Researcher: The target is a cold-shock protein from Pseudomonadota: MTGTGTTKWYNMHKGIGFITHDGSKEDVIVRLATLHAAGLAQLAEGQRLEFEARMGSQGLEAIMVRPI

The starting antibody Fv, numbered sequentially along each chain, is: VH: QVQLVQSGAEVKKPGASVKVSCKGSGYGFKLPEAHWVRQAPGQRLEWIGEILSFVRYTKYNQKFKGRVTLTVDISASTAYMELSSLRSEDTAVYYCAREKDGKSDYLDIWGQGTLVTVSS VL: DVVMTQSPLSLPVTPGEPASISCRSSQSLVDSYGNIVLNWYLQKPGQSPQLLIYGASNRASGVPDRFSGSGSGTDFTLKISRVEAEDVGVYYCMQSKFNRLTFGQGTKVEIK

Predicted structure:
């Protein structure tokens, strides 16, 4: 799944957060490792991202992100 | 009325395990993240760990390394803490607590506590 | 580990008078967003802890306005403007910045 969305929240102390997908309004899990691969250390609430996601055992998870 | 209700007091022998449950209730209640904290007699509050409900995220206090396991049953709105290889110094009241939301890092609702007594 | 140090450890008070509790951290509790990740809890006799103050200065829902928090960096203060009998118990500060929560020793507030 490829799409755009808005950061719902990111907890920099835990290294985990959520992106709300624009179209479906589903929440997509984002982890610190994925942010680091994109050159990011954290996300701000409301930050806009393009992302690729895969369905995992815990729901949709971002495997790639890019600021937009 | 939102609340966390814990399982009852336990008496265990050294070397045994204990599993404490923490059930959230109330209209519209969600348990997005649970923390576990204990208080030995006369001691300060001590953080044990945390678990998020919908992801594979757990974090443990290294003091308990290898002895604690946190799990969540999302459908039952219930968090569990299992502590193994019990010692007398594990005698404490064990609390669960909810983090209000994942970004805020504070514990807004606490369970009533579960006394675990470890004696030979 | 971030060490949280409270003073005093025991605080006998006269009802109607103010009380002040200090909490110091071994490292700054200001995160890269500028948020202060310092919280205060009250544990009344025989009860579980309850949240009083979050983010150093924000009162939790239902907490009377006689409670106030202040401070930044490493030095924090909880004040009770006029102590009431139901305010007795042990007060704890807690930090949540460093991927592990740590509590102060507690300050026992009693009516004298």
């Amino acid at each position: 799944m490829t799409g755009t969305g808005t950061t719902k929240w990111y907890n920099m102390h835990k290294g985990i957060g959520f992106i709300t997908h624009d179209g479906s309004k589903e929440d997509v899990i984002v982890r610190l490792a994925t942010l680091h691969a994109a050159g990011l250390a954290q996300l701000a609430e409301g930050q806009r991202l393009e992302f690729e996601a895969r369905m995992g055992s815990q729901g949709l998870e971002a495997i790639m992100v890019r600021p937009i | 009325q939102v609340q966390l209700v814990q399982s009852g007091a336990e008496v265990k022998k050294p070397g045994a395990s204990v599993k404490v449950s923490c059930k959230g209730s109330g209209y519209g209640f969600k348990l997005p993240e649970a923390h576990w904290v204990r208080q030995a007699p006369g001691q300060r509050l001590e953080w044990i760990g945390e678990i998020l409900s919908f992801v594979r995220y757990t974090k443990y206090n290294q003091k308990f390394k290898g002895r604690v396991t946190l799990t969540v049953d999302i459908s039952a709105s219930t968090a569990y803490m299992e502590l193994s290889s019990l010692r007398s110094e594990d005698t404490a009241v064990y609390y669960c607590a909810r983090e209000k939301d994942g970004k805020s890092d504070y514990l807004d609702i606490w369970g009533q506590g579960t006394l675990v007594t470890v004696s030979s | 580990d971030v060490v949280m140090t409270q003073s005093p450890l025991s605080l006998p008070v006269t009802p109607g008078e103010p009380a002040s509790i200090s909490c110091r951290s071994s490292q700054s509790l200001v995160d890269s967003y500028g948020n202060i990740v310092l919280n205060w809890y009250l544990q009344k006799p025989g009860q579980s802890p309850q949240l009083l103050i979050y983010g150093a200065s924000n009162r939790a829902s239902g907490v009377p306005d006689r409670f106030s928090g202040s401070g930044s960096g490493t030095d924090f203060t909880l004040k009770i403007s006029r102590v009431e009998a139901e305010d007795v118990g042990v007060y704890y500060c807690m930090q949540s910045k460093f991927n592990r929560l740590t509590f102060g020793q507690g300050t026992k507030v009693e009516i004298k």

Modeller: All structures and binding outcomes here are a model's predictions, not measurements.

Researcher: What comes of changing heavy-chain glutamate 99 to aspartate and glycine 102 to methionine?

Modeller: The variant scores level with the starting design, which remains the baseline. Met102 reaches the target's Trp9 and Phe18, but the shorter Asp99 loses the salt bridge to target Lys14. Gain and loss may cancel.

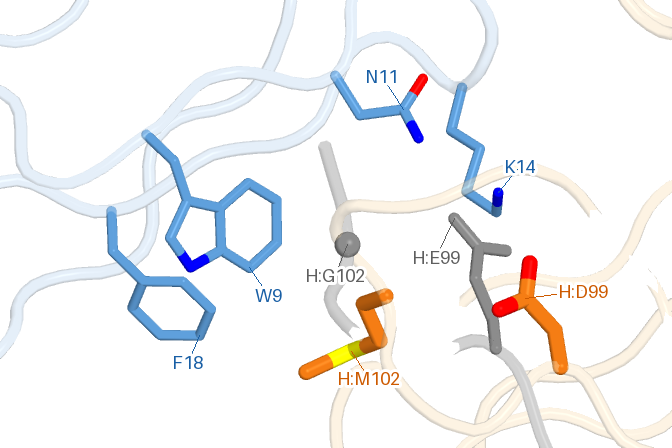
Heavy-chain glycine 102 to methionine and glutamate 99 to aspartate, with old side chains gray, new ones orange, and target Trp9, Asn11, Lys14 and Phe18 blue. Each close-up shows one of several predicted models, with close polar atoms joined by dashes; the text goes by what most predictions agree on, which may be fewer bonds.

Researcher: And heavy-chain phenylalanine 54 to lysine with glycine 102 to proline?

Modeller: Predicted binding is essentially unchanged, so neither is kept. Pro102 rests against target Trp9 and preserves the backbone hydrogen bond to target Asn11, while position 54 only grazes the target either way.

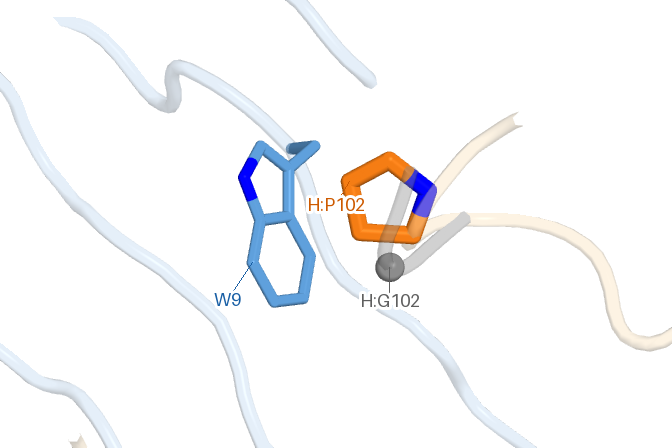
Heavy-chain glycine 102 to proline, beside target Trp9.

Researcher: What about heavy-chain glutamate 33 to phenylalanine, with light-chain tyrosine 33 to asparagine and lysine 97 to leucine?

Modeller: The modelled interaction gets stronger, making this the baseline. Phe33 trades a salt bridge with target Lys14 for packing against that lysine and Trp9. Leu97 settles against target His13, while Asn33 gives up tyrosine's packing but hydrogen-bonds to target Gln42. Heavy-chain Leu52 also gains the target's Trp9 and Phe18. Covering those aromatics plausibly helps, though no substitution is isolated.

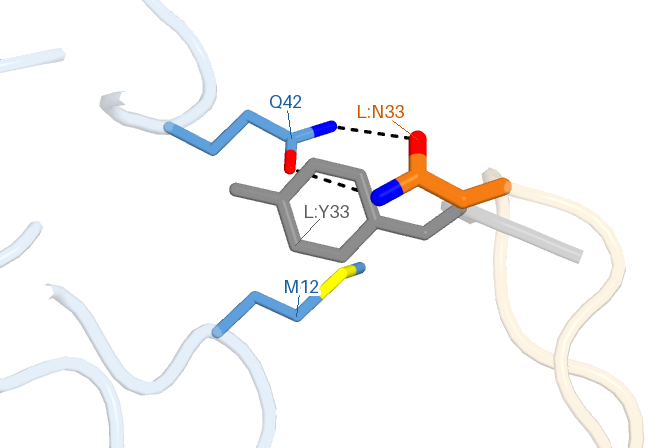
Light-chain tyrosine 33 to asparagine near target Met12 and Gln42, with the old binder overlaid on the new pose.

Researcher: What do heavy-chain phenylalanine 54 to lysine and glycine 102 to proline do on this background?

Modeller: They score above the baseline and are kept. Pro102 again meets target Trp9. Lys54 gives up packing on target Phe18 but now forms a salt bridge with target Asp27, despite the target's like-charged Lys8 nearby. The pair's value apparently depends on the surrounding residues.

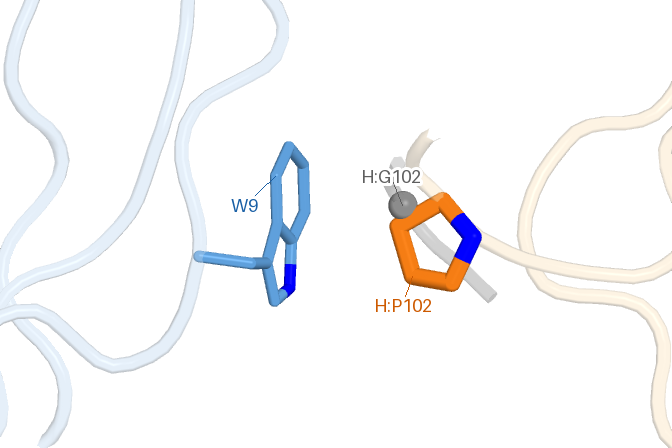
Heavy-chain glycine 102 to proline, with target Trp9.

Researcher: Next, heavy-chain arginine 56 to leucine and light-chain aspartate 31 to proline?

Modeller: That design is less likely to bind, by the model, and is dropped. Leu56 retains arginine's contacts with target Gln58. Pro31 loses the hydrogen bond to target His13 and most contact with Met12, making it the likelier cause.

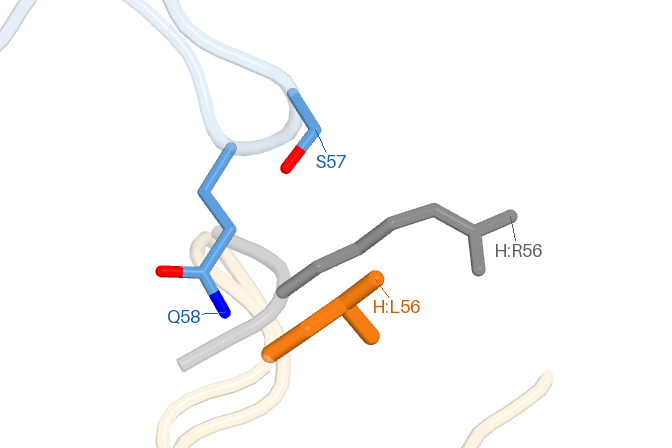
Heavy-chain arginine 56 to leucine, near target Ser57 and Gln58.

Researcher: How about heavy-chain phenylalanine 33 to glutamate and glutamate 50 to glycine, plus light-chain aspartate 31 to valine and leucine 97 to serine?

Modeller: It scores far below the baseline, which stands. No reliable pose emerges, so I can only infer a cost from removing Phe33's packing on target Trp9 and Glu50's salt bridge to target Lys14.

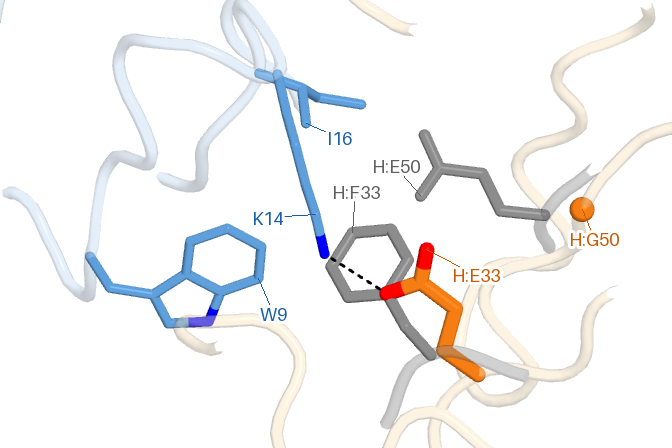
Heavy-chain phenylalanine 33 to glutamate and glutamate 50 to glycine, with target Trp9, Lys14 and Ile16.

Researcher: And light-chain aspartate 31 to serine, asparagine 33 to arginine and serine 96 to asparagine?

Modeller: Predicted binding weakens sharply, so they are discarded. The binder's placement becomes uncertain. Asp31 and Asn33 normally hydrogen-bond to the target's His13 and Gln42, and their replacements may not manage that.

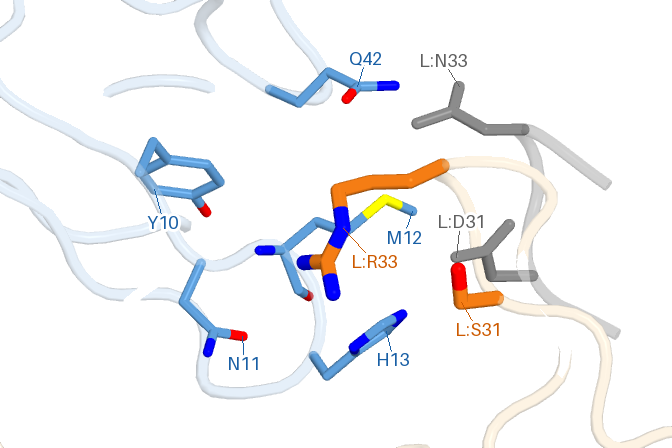
Light-chain asparagine 33 to arginine and aspartate 31 to serine, overlaid on the earlier pose near target Met12, His13 and Gln42.

Researcher: What follows from heavy-chain arginine 56 to proline and aspartate 105 to isoleucine?

Modeller: The modelled interaction gets weaker, and the baseline holds. Pro56 loses the backbone hydrogen bond to target Gln58. Ile105 lies against target Lys14 but cannot replace aspartate's hydrogen bond to target His13. New light-chain contacts seemingly fail to compensate.

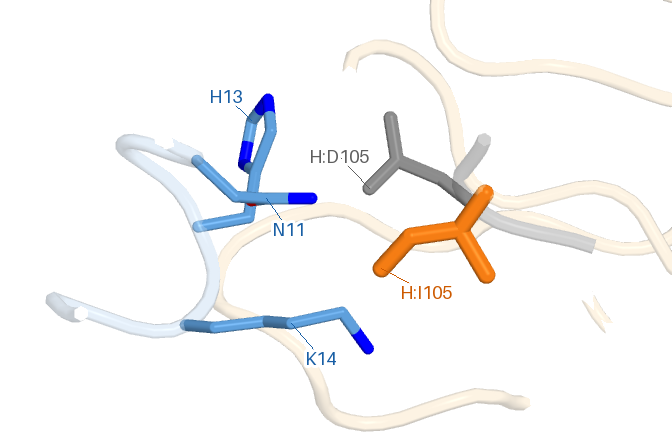
Heavy-chain aspartate 105 to isoleucine, with target Asn11, His13 and Lys14.

Researcher: Light-chain aspartate 31 to phenylalanine and leucine 97 to aspartate?

Modeller: This pair scores below the baseline and is set aside. Phe31 touches the target's Met12 and His13 without aspartate's hydrogen bond, and Asp97 hardly reaches His13. That histidine seems to prefer the polar partner at 31 and the nonpolar one at 97.

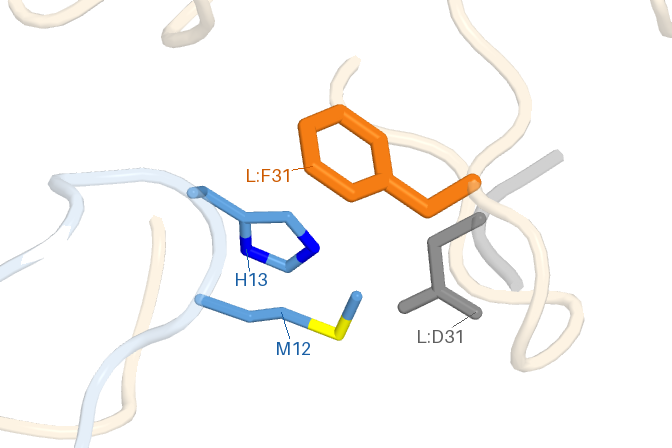
Light-chain aspartate 31 to phenylalanine, beside target Met12 and His13.

Researcher: What about heavy-chain lysine 103 to glutamine and light-chain valine 37 to leucine?

Modeller: Binding becomes more likely, by the model, and both carry forward. Gln103 stays against the target's Trp9 and Tyr10 and adds a hydrogen bond to Tyr10's backbone. Leu37, like valine, contacts target His13. Either the new bond or leucine's extra bulk could contribute.

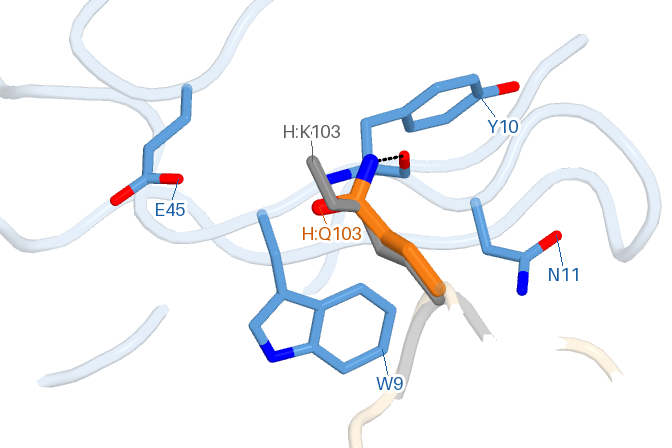
Heavy-chain lysine 103 to glutamine, with target Trp9, Tyr10, Asn11 and Glu45.

Researcher: Then heavy-chain phenylalanine 33 to arginine, valine 55 to phenylalanine and proline 102 to alanine?

Modeller: The result falls far below the baseline and is dropped. Without a dependable pose, the reasons are tentative: two partners of target Trp9 are replaced, and arginine could repel target Lys14.

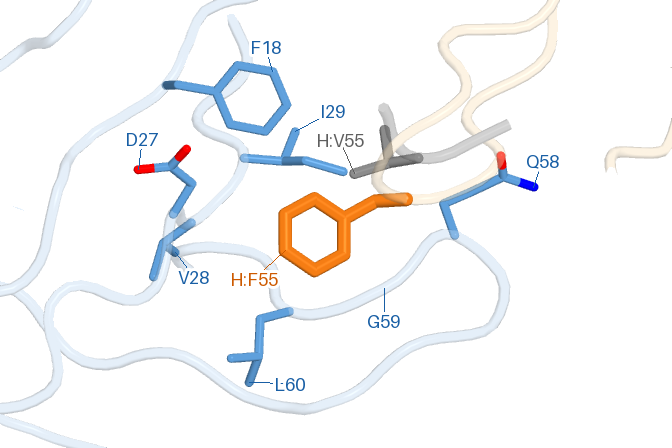
Heavy-chain valine 55 to phenylalanine, near target Phe18, Ile29 and Gln58.

Researcher: And heavy-chain glutamate 50 to aspartate and valine 55 to glutamine, with light-chain leucine 37 to phenylalanine and asparagine 99 to tyrosine?

Modeller: The modelled interaction gets much weaker, so none stays. The pose is unresolved. Asp50 may fall short of target Lys14, and polar Gln55 may suit the target's Phe18 and Ile29 poorly.

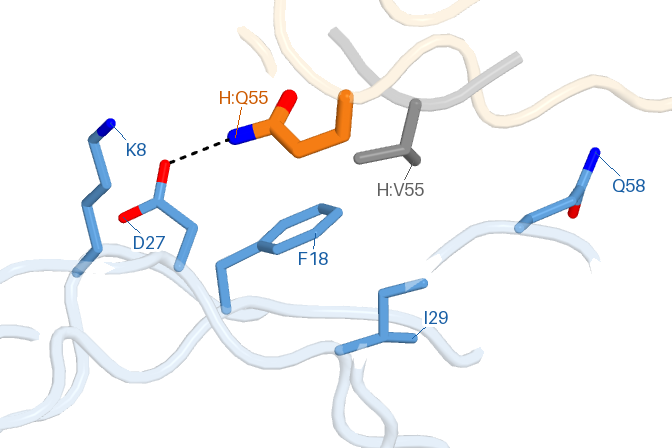
Heavy-chain valine 55 to glutamine, near target Phe18, Asp27 and Ile29.

Researcher: How do heavy-chain valine 55 to alanine and arginine 56 to glycine fare?

Modeller: They score above the baseline and join it. Ala55 still nestles against the target's Phe18 and Ile29. Arg56 only brushes target Gln58 by this round, whereas Gly56 makes a backbone hydrogen bond to it. Smaller residues may let the loop sit closer.

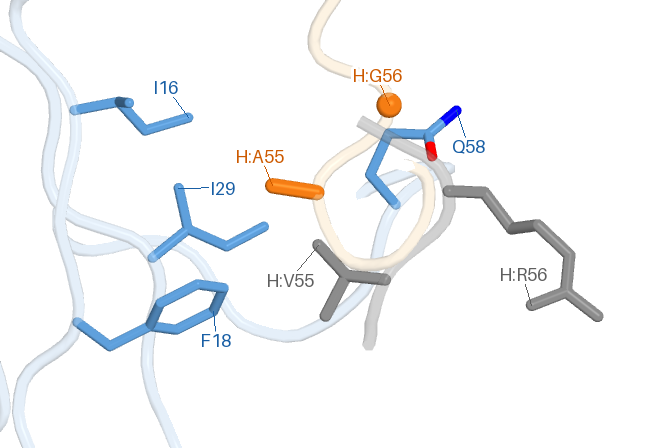
Heavy-chain valine 55 to alanine and arginine 56 to glycine, with target Phe18, Ile29 and Gln58.

Researcher: Heavy-chain leucine 52 to tryptophan and glutamine 103 to phenylalanine, plus light-chain asparagine 99 to tyrosine?

Modeller: The model finds this far less likely to bind, and the baseline stays. There is no trustworthy pose. Tryptophan may crowd the target's Trp9 and Phe18, and phenylalanine's side chain cannot hydrogen-bond to target Tyr10.

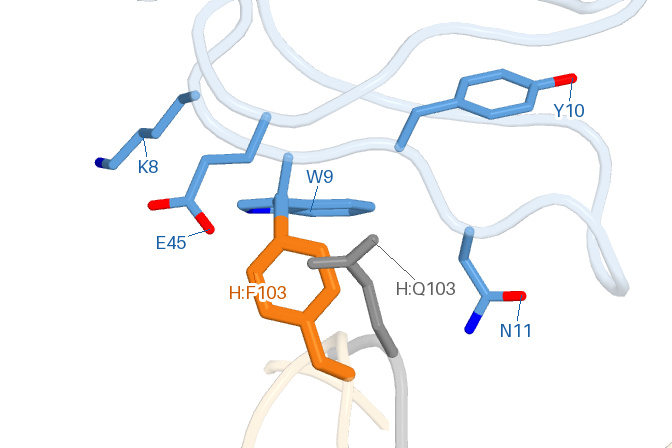
Heavy-chain glutamine 103 to phenylalanine, near target Trp9, Tyr10 and Asn11.

Researcher: What of heavy-chain phenylalanine 33 to arginine and tyrosine 57 to valine, with light-chain serine 32 to asparagine and leucine 97 to isoleucine?

Modeller: They score far below the baseline and are discarded. The binder cannot be placed reliably. Arg33 near target Lys14 is again a suspect, as is losing Tyr57's ring against target Ile16.

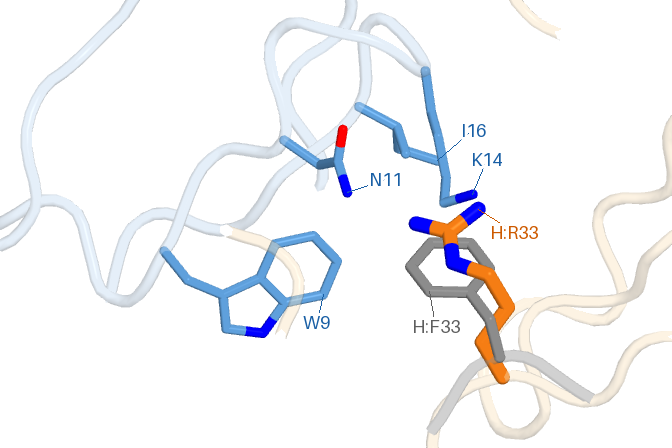
Heavy-chain phenylalanine 33 to arginine, overlaid on the earlier pose near target Trp9, Lys14 and Ile16.

Researcher: And heavy-chain serine 53 to histidine with alanine 55 to asparagine?

Modeller: Predicted binding weakens, so neither is kept. Position 53 makes no consistent contact either way. Asn55 leaves the target's Phe18 and Ile29 for Gln58, suggesting that this nonpolar patch disfavors an amide.

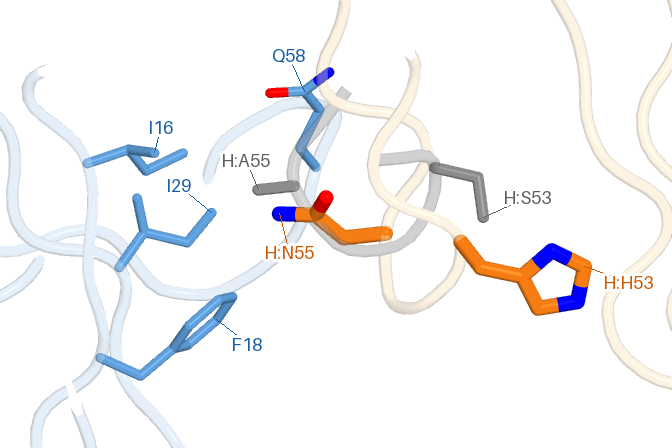
Heavy-chain alanine 55 to asparagine and serine 53 to histidine, with target Phe18, Ile29 and Gln58.

Researcher: Heavy-chain glutamate 99 to tryptophan, with light-chain asparagine 33 to serine and leucine 37 to tyrosine?

Modeller: The modelled interaction gets far weaker, leaving the baseline in place. Trp99 touches target Lys14 but cannot pair with its charge, and Ser33 loses the hydrogen bond to target Gln42. Tyr37's new hydrogen bond to target His13 apparently cannot offset that.

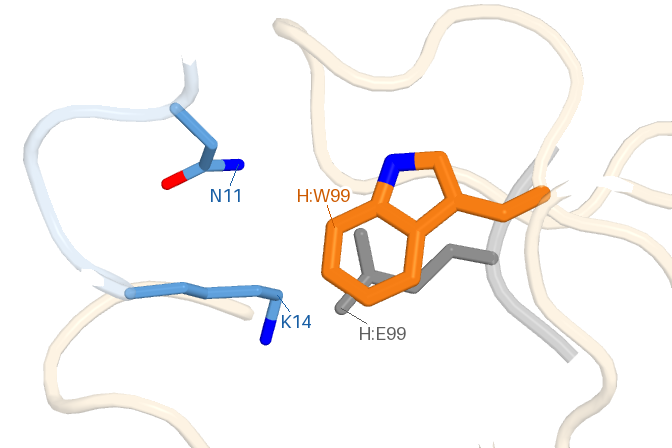
Heavy-chain glutamate 99 to tryptophan, beside target Asn11 and Lys14.

Researcher: What about heavy-chain aspartate 105 to asparagine, with light-chain serine 32 to proline, leucine 97 to methionine and asparagine 99 to phenylalanine?

Modeller: This scores above the baseline and replaces it. Pro32 packs against target Met12, and Met97 adds a backbone hydrogen bond to target His13. Asn105 keeps its bond to target Asn11 but loses His13 and the Lys14 salt bridge, while Phe99 makes no lasting contact. These mixed changes don't fully explain the gain.

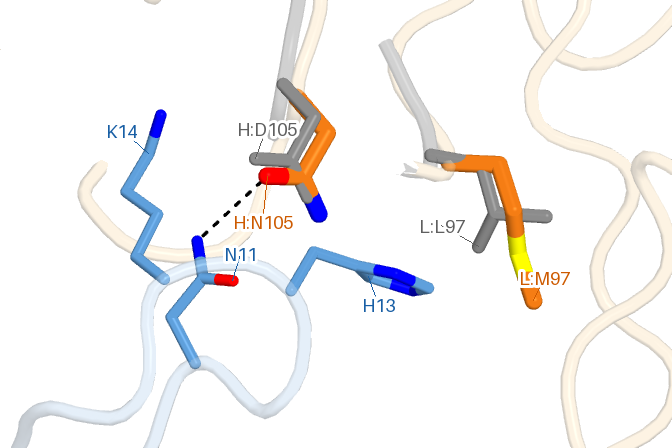
Heavy-chain aspartate 105 to asparagine and light-chain leucine 97 to methionine, with target Asn11, His13 and Lys14.

Researcher: Which design is best overall?

Modeller: That last one, predicted to be far more likely to bind than the start: VH: QVQLVQSGAEVKKPGASVKVSCKGSGYGFKLPFAHWVRQAPGQRLEWIGEILSKAGYTKYNQKFKGRVTLTVDISASTAYMELSSLRSEDTAVYYCAREKDPQSNYLDIWGQGTLVTVSS VL: DVVMTQSPLSLPVTPGEPASISCRSSQSLVDPNGNILLNWYLQKPGQSPQLLIYGASNRASGVPDRFSGSGSGTDFTLKISRVEAEDVGVYYCMQSMFFRLTFGQGTKVEIK

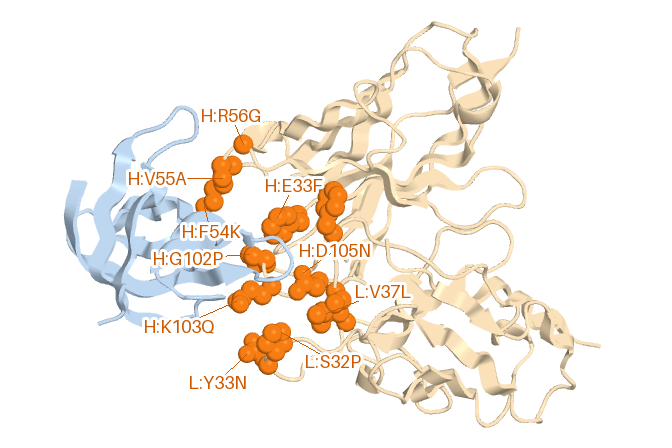
The final complex, with target pale blue, binder pale orange and side chains differing from the start as orange spheres.

Researcher: So what does this target want from a binder?

Modeller: The predictions favor nonpolar cover for the target's Trp9, Phe18, Ile16 and Ile29, supplied by heavy-chain Phe33, Leu52, Tyr57, Pro102 and a small Ala55. They favor complementary charges too: heavy-chain Glu50 and Glu99 for target Lys14, and heavy-chain Lys54 for target Asp27. Heavy-chain Gly56, Gln103 and Asn105 add hydrogen bonds. Around the target's Met12, His13 and Gln42, they favor light-chain hydrogen bonding from Asp31 and Asn33, with nonpolar packing from Pro32, Leu37 and Met97.

They disfavor arginine at heavy-chain 33, bulky or polar residues at heavy-chain 55, and replacing light-chain Asp31, and no round that alters either glutamate improves on the baseline. Every round combines substitutions, so these single-position preferences remain inferences.